Interviewer: The target is a DUF2283 domain-containing protein from Archaea.

Target sequence: MNFSFDKIANALYIRFSNEKISNSDEIVEGIIIDYGKNDNILGVEILNYTERKLNLNDLVQMNSEELIPRLAQCL

Starting nanobody, numbered sequentially along the chain: QVQLQESGGGLVQAGGSLRLSCAVSGIFSKIRTLYWYRQAPGKQRELVAIIILDTIINYADSAKGRFTISRDNTKNTVYLQMDNLKPEDTAVYYCNAKKNRDRYWGQGTQVTVSS

Co-folded model of the target and the binder:
Amino acid sequence: MNFSFDKIANALYIRFSNEKISNSDEIVEGIIIDYGKNDNILGVEILNYTERKLNLNDLVQMNSEELIPRLAQCL
Amino acid sequence: QVQLQESGGGLVQAGGSLRLSCAVSGIFSKIRTLYWYRQAPGKQRELVAIIILDTIINYADSAKGRFTISRDNTKNTVYLQMDNLKPEDTAVYYCNAKKNRDRYWGQGTQVTVSS
Repeated sequence: MNFSFDKIANALYIRFSNEKISNSDEIVEGIIIDYGKNDNILGVEILNYTERKLNLNDLVQMNSEELIPRLAQCL
Repeated sequence: QVQLQESGGGLVQAGGSLRLSCAVSGIFSKIRTLYWYRQAPGKQRELVAIIILDTIINYADSAKGRFTISRDNTKNTVYLQMDNLKPEDTAVYYCNAKKNRDRYWGQGTQVTVSS
């Protein structure tokens, strides 16, 4: 699992897999799921990251089935 | 083209139950994420429940333990089972689907919970 922060975009990228992204869905404002060919989850993109006050240490310990519901809850 | 039609709303006494249905026309199997929102008079629309793929589910704090979202791919329908209803659940309930960049909304169904 790889984390990458883009300071200019204020976006955190979380990659679970190196598989090529087939398409993406913004599930709620600023939360994007990247999918592979078989609808397998490849990664999550978190826009406006610093405004969300998320604890990175908590995020690094989660799998996709834990992480995505947690991010959708912050509406 | 995706069209959504909610049904199952109505008047119910507090403590009662309703099951909302959202019939989805078009290519239902290509829709990965389905939502229920609600909007009470004078308030902003709020997310109530989300289902991603068939298995990733979350609820607003106000709905946890009382509401259940589910999806039936054979009937092209998403459901919201609402139990132990409270007067503060009174709102118009909307289903929503997201496909690529586009969002599709239903017309809504009124839920009224009397005390």

Every structure and outcome here comes from computer prediction, with nothing measured in a lab.

What happens with R32I/T33D/L53R/N100S in the binder?

Designer: This candidate is predicted to bind worse. In the starting design, binder Arg32 forms salt bridges with target Asp25 and Asp39, Thr33 rests on target Ile27, and Leu53 lies against target Tyr35, Asp39 and Ile41. Removing a positive charge and adding a negative one near those aspartates may hurt, but the candidate has no reliable pose to check.

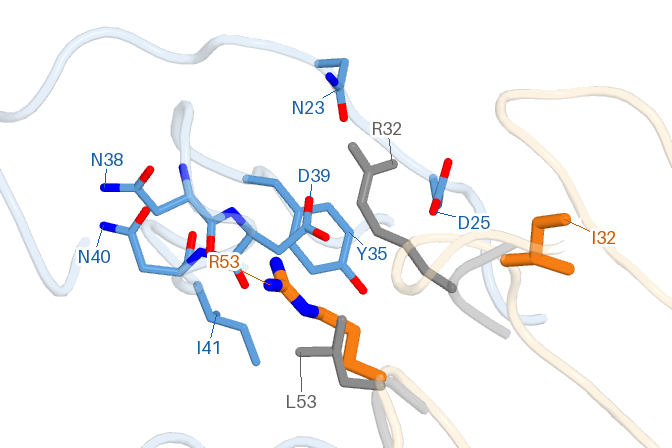
L53R and R32I are overlaid on the earlier pose near target Asp25, Tyr35 and Asp39, with old side chains gray, new ones orange and target residues blue. In every panel, a dashed line is a polar contact in that particular model; a bond that most other predictions lack is treated as absent in the text.

Interviewer: What about N100G alone?

Designer: It is predicted to be tolerated, with binding about the same. Asparagine and glycine at this CDR3 position both only graze target Asp25, so there seems little to lose. The starting sequence remains the working design.

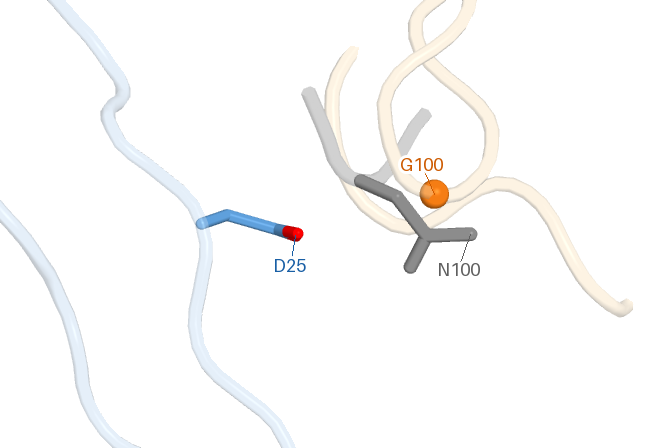
N100G is shown beside target Asp25.

Interviewer: How does Y35L/L53F fare?

Designer: It is predicted to diminish binding greatly. The binder's Tyr35, in CDR1, lies against target Ile27 and hydrogen bonds to its backbone, a bond leucine's side chain cannot make. Phenylalanine adds bulk at CDR2 position 53. With no dependable pose, I cannot separate their effects.

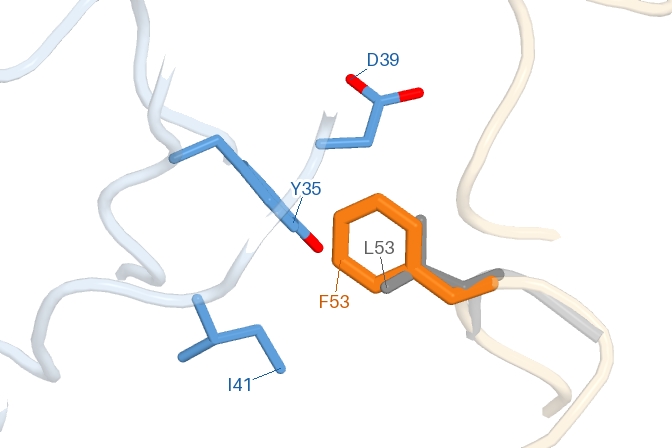
L53F is superimposed on the earlier pose near target Tyr35, Asp39 and Ile41.

Interviewer: And L53G/N58T, both in CDR2?

Designer: Predicted binding is essentially unchanged, so the working design stays. Glycine gives up the leucine's contacts with target Tyr35, Asp39 and Ile41. Binder Thr58 loses the asparagine's hydrogen bond to the backbone of target Pro69, but sits against both Pro69 and Ala72 in the target's helix. The two replacements may offset each other.

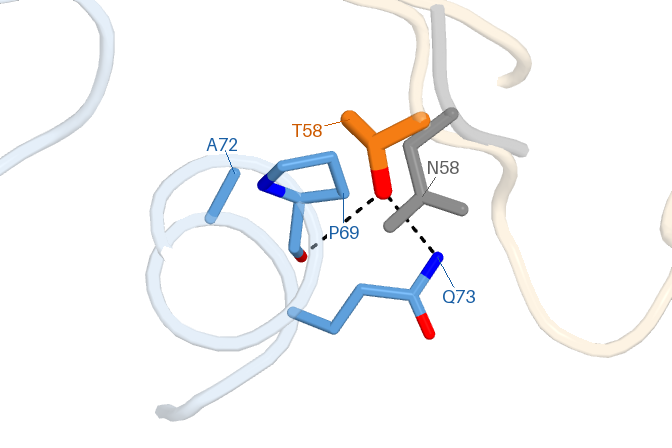
N58T appears with target Pro69, Ala72 and Gln73.

Interviewer: What does T33N/Y35A/N58R/R103N do?

Designer: It is predicted to be very damaging. Binder Thr33, Tyr35 and Arg103 all meet target Ile27, the latter two bonding to its backbone, and all change at once. Meanwhile, a long arginine replaces the compact asparagine beside target Pro69. Lost contacts or crowding could be responsible, but the binder's placement is too uncertain to tell.

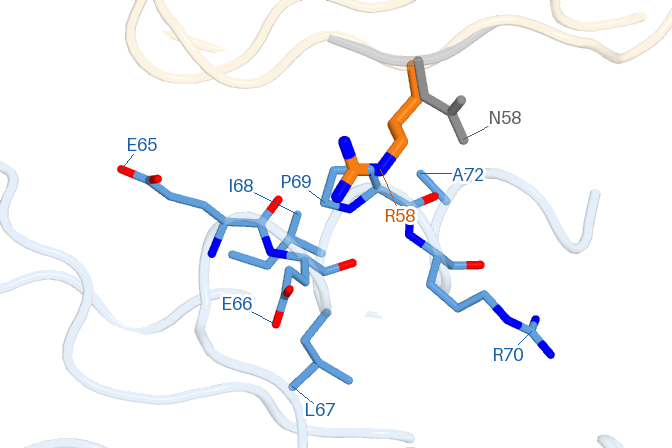
N58R is laid onto the earlier pose near target Ile68, Pro69 and Ala72.

Interviewer: What about N58S?

Designer: It is predicted to boost binding greatly, and this candidate becomes the working design. Like asparagine, serine touches target Pro69 and hydrogen bonds to its backbone. Perhaps the shorter side chain makes that bond with an easier fit against the helix. The contacts alone do not explain the gain, especially as binder Arg32 loses its hydrogen bond to target Asn23.

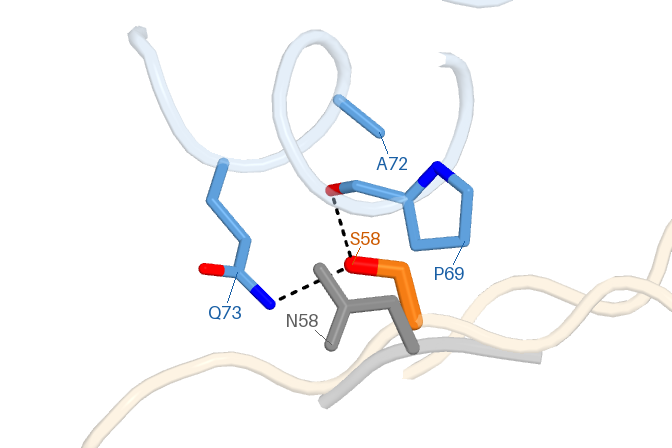
N58S is drawn beside target Pro69, Ala72 and Gln73.

Interviewer: How does K30R/Y35N compare with that?

Designer: It is predicted to bind better, and both CDR1 replacements join the working design. Binder Lys30 has no consistent partner, whereas Arg30 forms a salt bridge with target Asp39. Binder Asn35 only brushes target Ile27, giving up the tyrosine's hydrogen bond, while Arg32 regains its bond to target Asn23. The new charge pair may help, though neither replacement is tested alone.

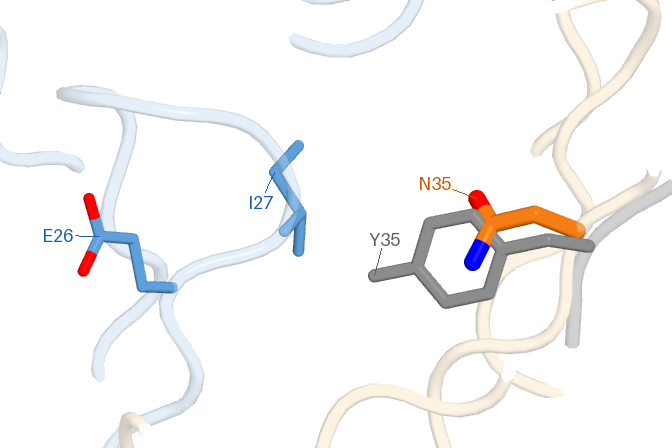
Y35N is shown with target Glu26 and Ile27.

Interviewer: What comes of I52W/L53H/K98W/N100Y?

Designer: That candidate is predicted to bind far worse, with no trustworthy pose. In the working design, binder Ile52 nestles against target Ile27 and Ile33, with Leu53 alongside. In CDR3, Lys98 now bonds to the backbone of target Ile27, and the backbone of Asn100 bonds to target Asp25 and Glu26. Rings at all these positions may be more than the surface can accommodate.

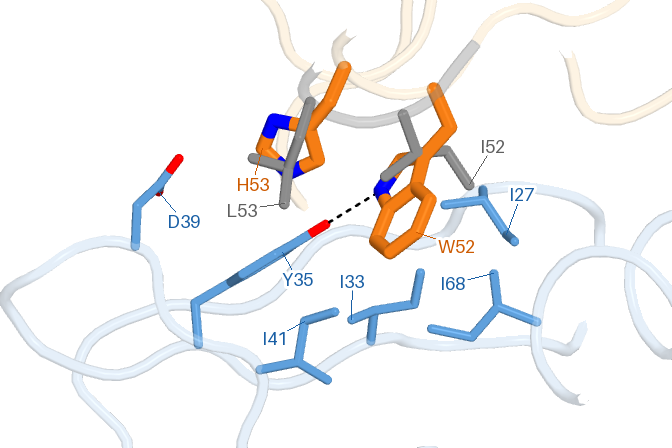
I52W and L53H appear among target Ile27, Ile33, Tyr35 and Ile41.

Interviewer: And N100L by itself?

Designer: It is predicted to diminish binding. The residue's backbone keeps its hydrogen bonds to target Asp25 and Glu26, and binder Ser58 even gains one to target Gln73, so the contacts do not account for the loss. A hydrophobic side chain may be poorly suited to this polar strand.

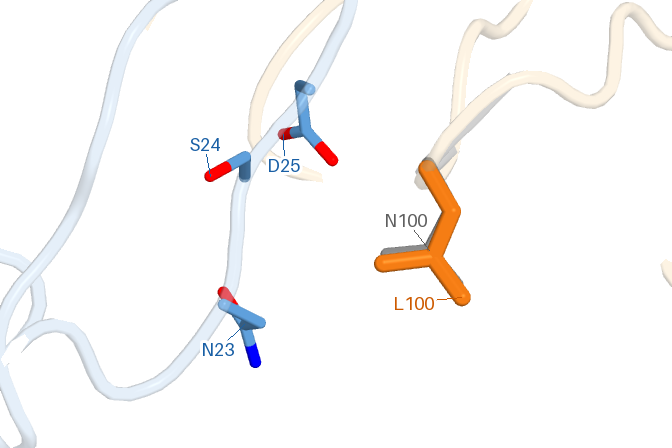
N100L is drawn near target Asn23, Ser24 and Asp25.

Interviewer: What is the effect of T33I/N100K?

Designer: The pair is predicted to be damaging. Binder Ile33 still meets target Ile27 but also presses against target Asp25, placing a nonpolar group beside a charge. Binder Lys100 keeps the backbone bonds without forming a salt bridge, and Arg32 loses its hydrogen bond to target Asn23. Either replacement could be the cause.

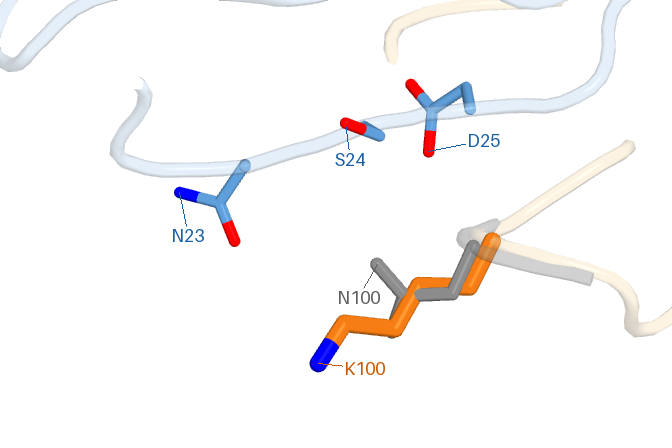
N100K is shown alongside target Asn23, Ser24 and Asp25.

Interviewer: How about R32H/I50N/L53N/S58G?

Designer: It is predicted to diminish binding sharply. Histidine is shorter than arginine and mostly neutral, so it is unlikely to bridge target Asp25 and Asp39. The asparagines make two hydrophobic CDR2 positions polar, and glycine removes the hydroxyl that bonds to target Pro69. These are only plausible costs, since no clear pose emerges.

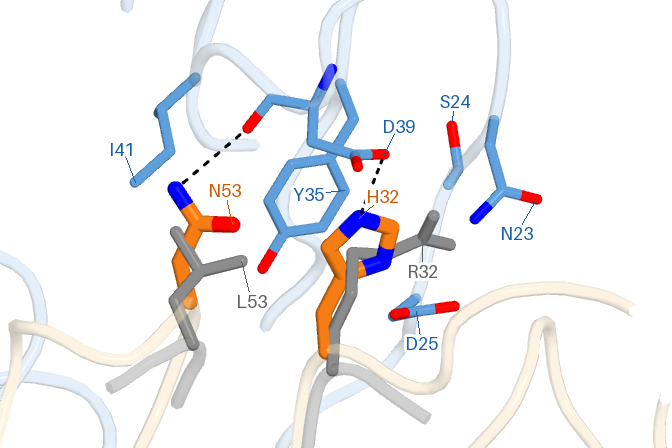
R32H and L53N appear with target Asp25, Tyr35, Asp39 and Ile41.

Interviewer: What does R103I do?

Designer: It is predicted to be tolerated, with no real gain, and is not carried forward. In the working design, Arg103 in CDR3 only skims target Glu26 and Glu29, and isoleucine makes no lasting contact. The position appears peripheral here.

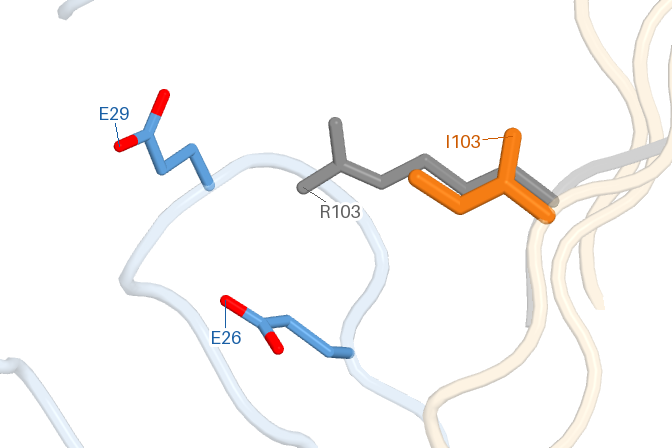
R103I is drawn with target Glu26 and Glu29.

Interviewer: And L53F/Y59R?

Designer: This candidate is predicted to bind much worse. Where binder Tyr59 hardly reaches target Gln73, arginine bonds to the backbone of target Ala72 and lies against Ala72, Gln73 and Leu75. But binder Phe53 loses target Ile41, Ile52 loses target Ile33, and Ile56 loses target Ile68. The Arg30 salt bridge goes too. The binder seems to shift, trading hydrophobic packing for less useful contacts.

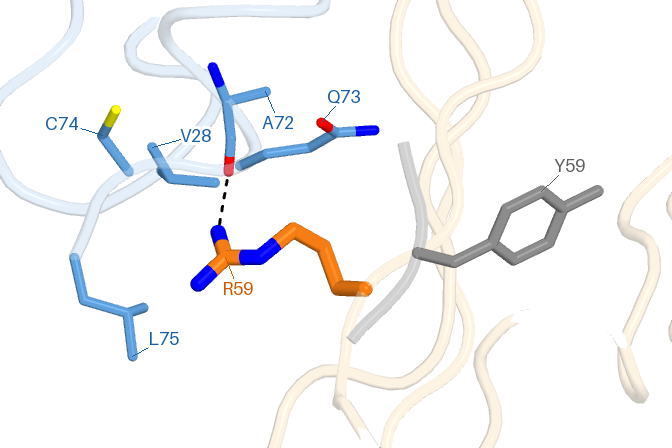
Y59R is shown near target Ala72, Gln73 and Leu75, with the old binder laid onto the new pose.

Interviewer: What happens with N35T/K98R/N100G/R103K?

Designer: It is predicted to be advantageous, and all four replacements enter the working design. Binder Arg98 keeps the lysine's contacts with target Ile27, adds a salt bridge to target Glu26 and a hydrogen bond to its backbone, and reaches target Val28. Binder Gly100 preserves the backbone bonds, while Thr35 and Lys103 make little or no contact. Arginine's broad, multiple-donor tip is the likeliest explanation, although no candidate isolates it.

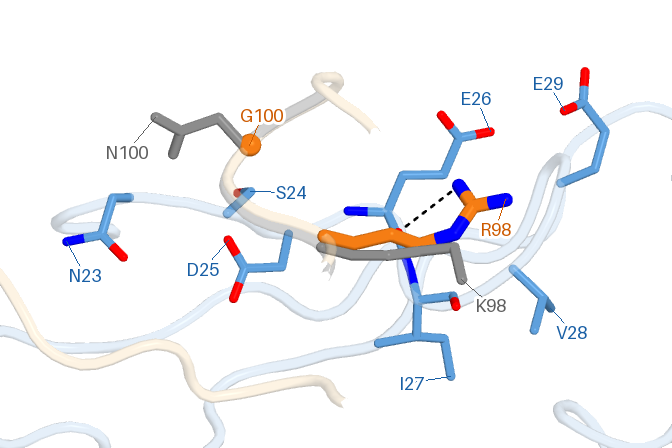
K98R and N100G appear along target Asp25, Glu26, Ile27 and Val28.

Interviewer: How does R32F/R98G fare?

Designer: It is predicted to be severely damaging. Binder Phe32 still rests against target Tyr35 and Asp39, but loses the salt bridges and the hydrogen bond to target Asn23. Binder Gly98 gives up the hold on target Glu26, Ile27 and Val28. Together, these suggest that packing alone cannot replace charge pairing and hydrogen bonding on this acidic surface.

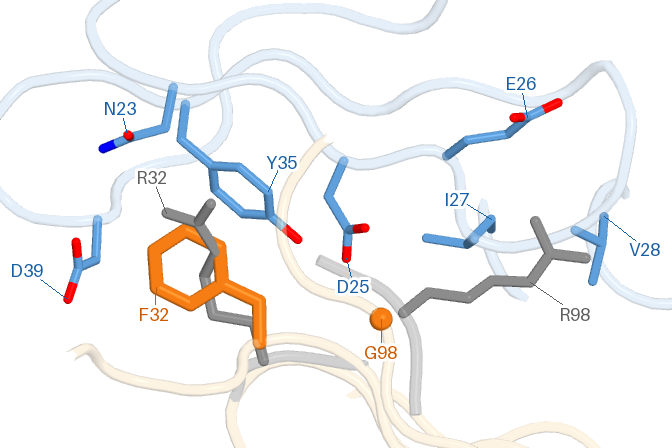
R32F and R98G are drawn with target Asp25, Glu26, Tyr35 and Asp39.

Interviewer: What about T33D on its own?

Designer: The candidate is predicted to bind far worse. Aspartate keeps threonine's contact with target Ile27 and adds a hydrogen bond to target Tyr35, but it puts a negative charge close to target Asp25. Binder Arg98 also loses its salt bridge to target Glu26. Repulsion probably outweighs the new bond.

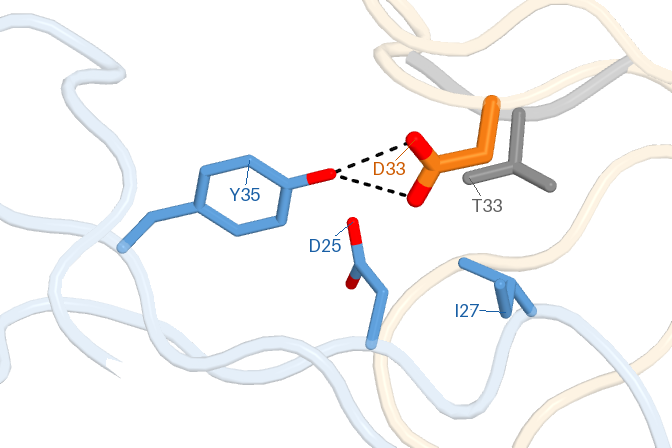
T33D is shown beside target Asp25, Ile27 and Tyr35.

Interviewer: And R32Q/T33W/Y59E/G100N?

Designer: It is predicted to diminish binding greatly, leaving no credible pose. Glutamine removes the charge that pairs with target Asp25 and Asp39, and tryptophan may crowd target Ile27. Binder Tyr59 and Gly100 bond to the target through their backbones, so I suspect the CDR1 replacements more, though their shares are unknown.

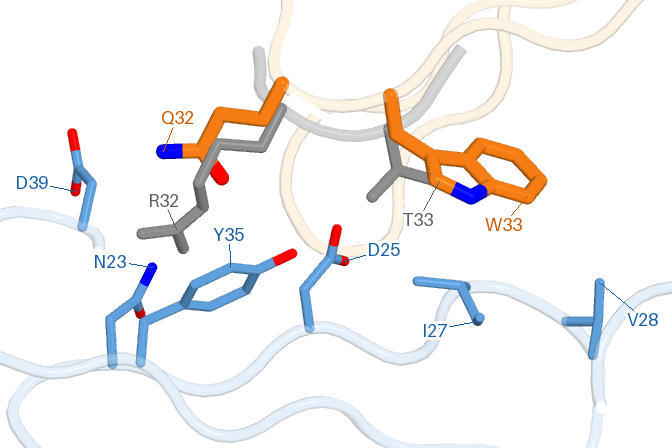
R32Q and T33W appear near target Asp25, Ile27, Tyr35 and Asp39.

Interviewer: Which design comes out best overall?

Designer: The working design carrying K30R/Y35T/N58S/K98R/N100G/R103K, which is predicted to bind far better than the start and has a confidently modelled interface.

Its sequence is: QVQLQESGGGLVQAGGSLRLSCAVSGIFSRIRTLTWYRQAPGKQRELVAIIILDTIISYADSAKGRFTISRDNTKNTVYLQMDNLKPEDTAVYYCNARKGRDKYWGQGTQVTVSS

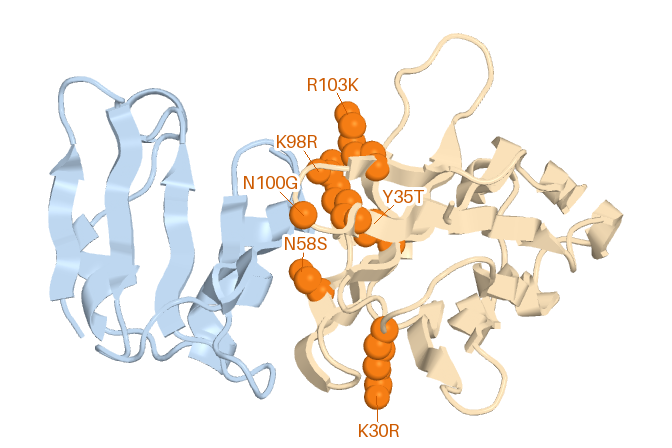
The whole final complex shows the target in pale blue and the binder in pale orange, with side chains that differ from the start as orange spheres.

Interviewer: What does this target want from a binder?

Designer: The predictions favor positive charges placed against its acidic residues: binder Arg32 for target Asp25 and Asp39, and Arg98 for target Glu26 and the neighboring backbone. Next to those, they favor aliphatic side chains in CDR2. Binder Ile50 and Ile52 cover target Ile27, with Ile52 also reaching target Ile33, while Ile56 meets target Ile68 and Pro69. Binder Leu53 fits against target Tyr35 and Ile41, although glycine is tolerated there alongside N58T.

Small residues are favored at several other binder positions. Serine at 58, bonding to the backbone of target Pro69, gives the clearest single predicted gain. Threonine suits 33, and glycine suffices at 100, where the backbone does the bonding. Positions 35 and 103 contribute little direct contact in the final model.

The predictions argue against aspartate at 33 and leucine at 100. Less certainly, because those replacements come in groups, they also argue against removing Arg32 or Arg98, or putting bulky rings at 33, 52, 53 or 98.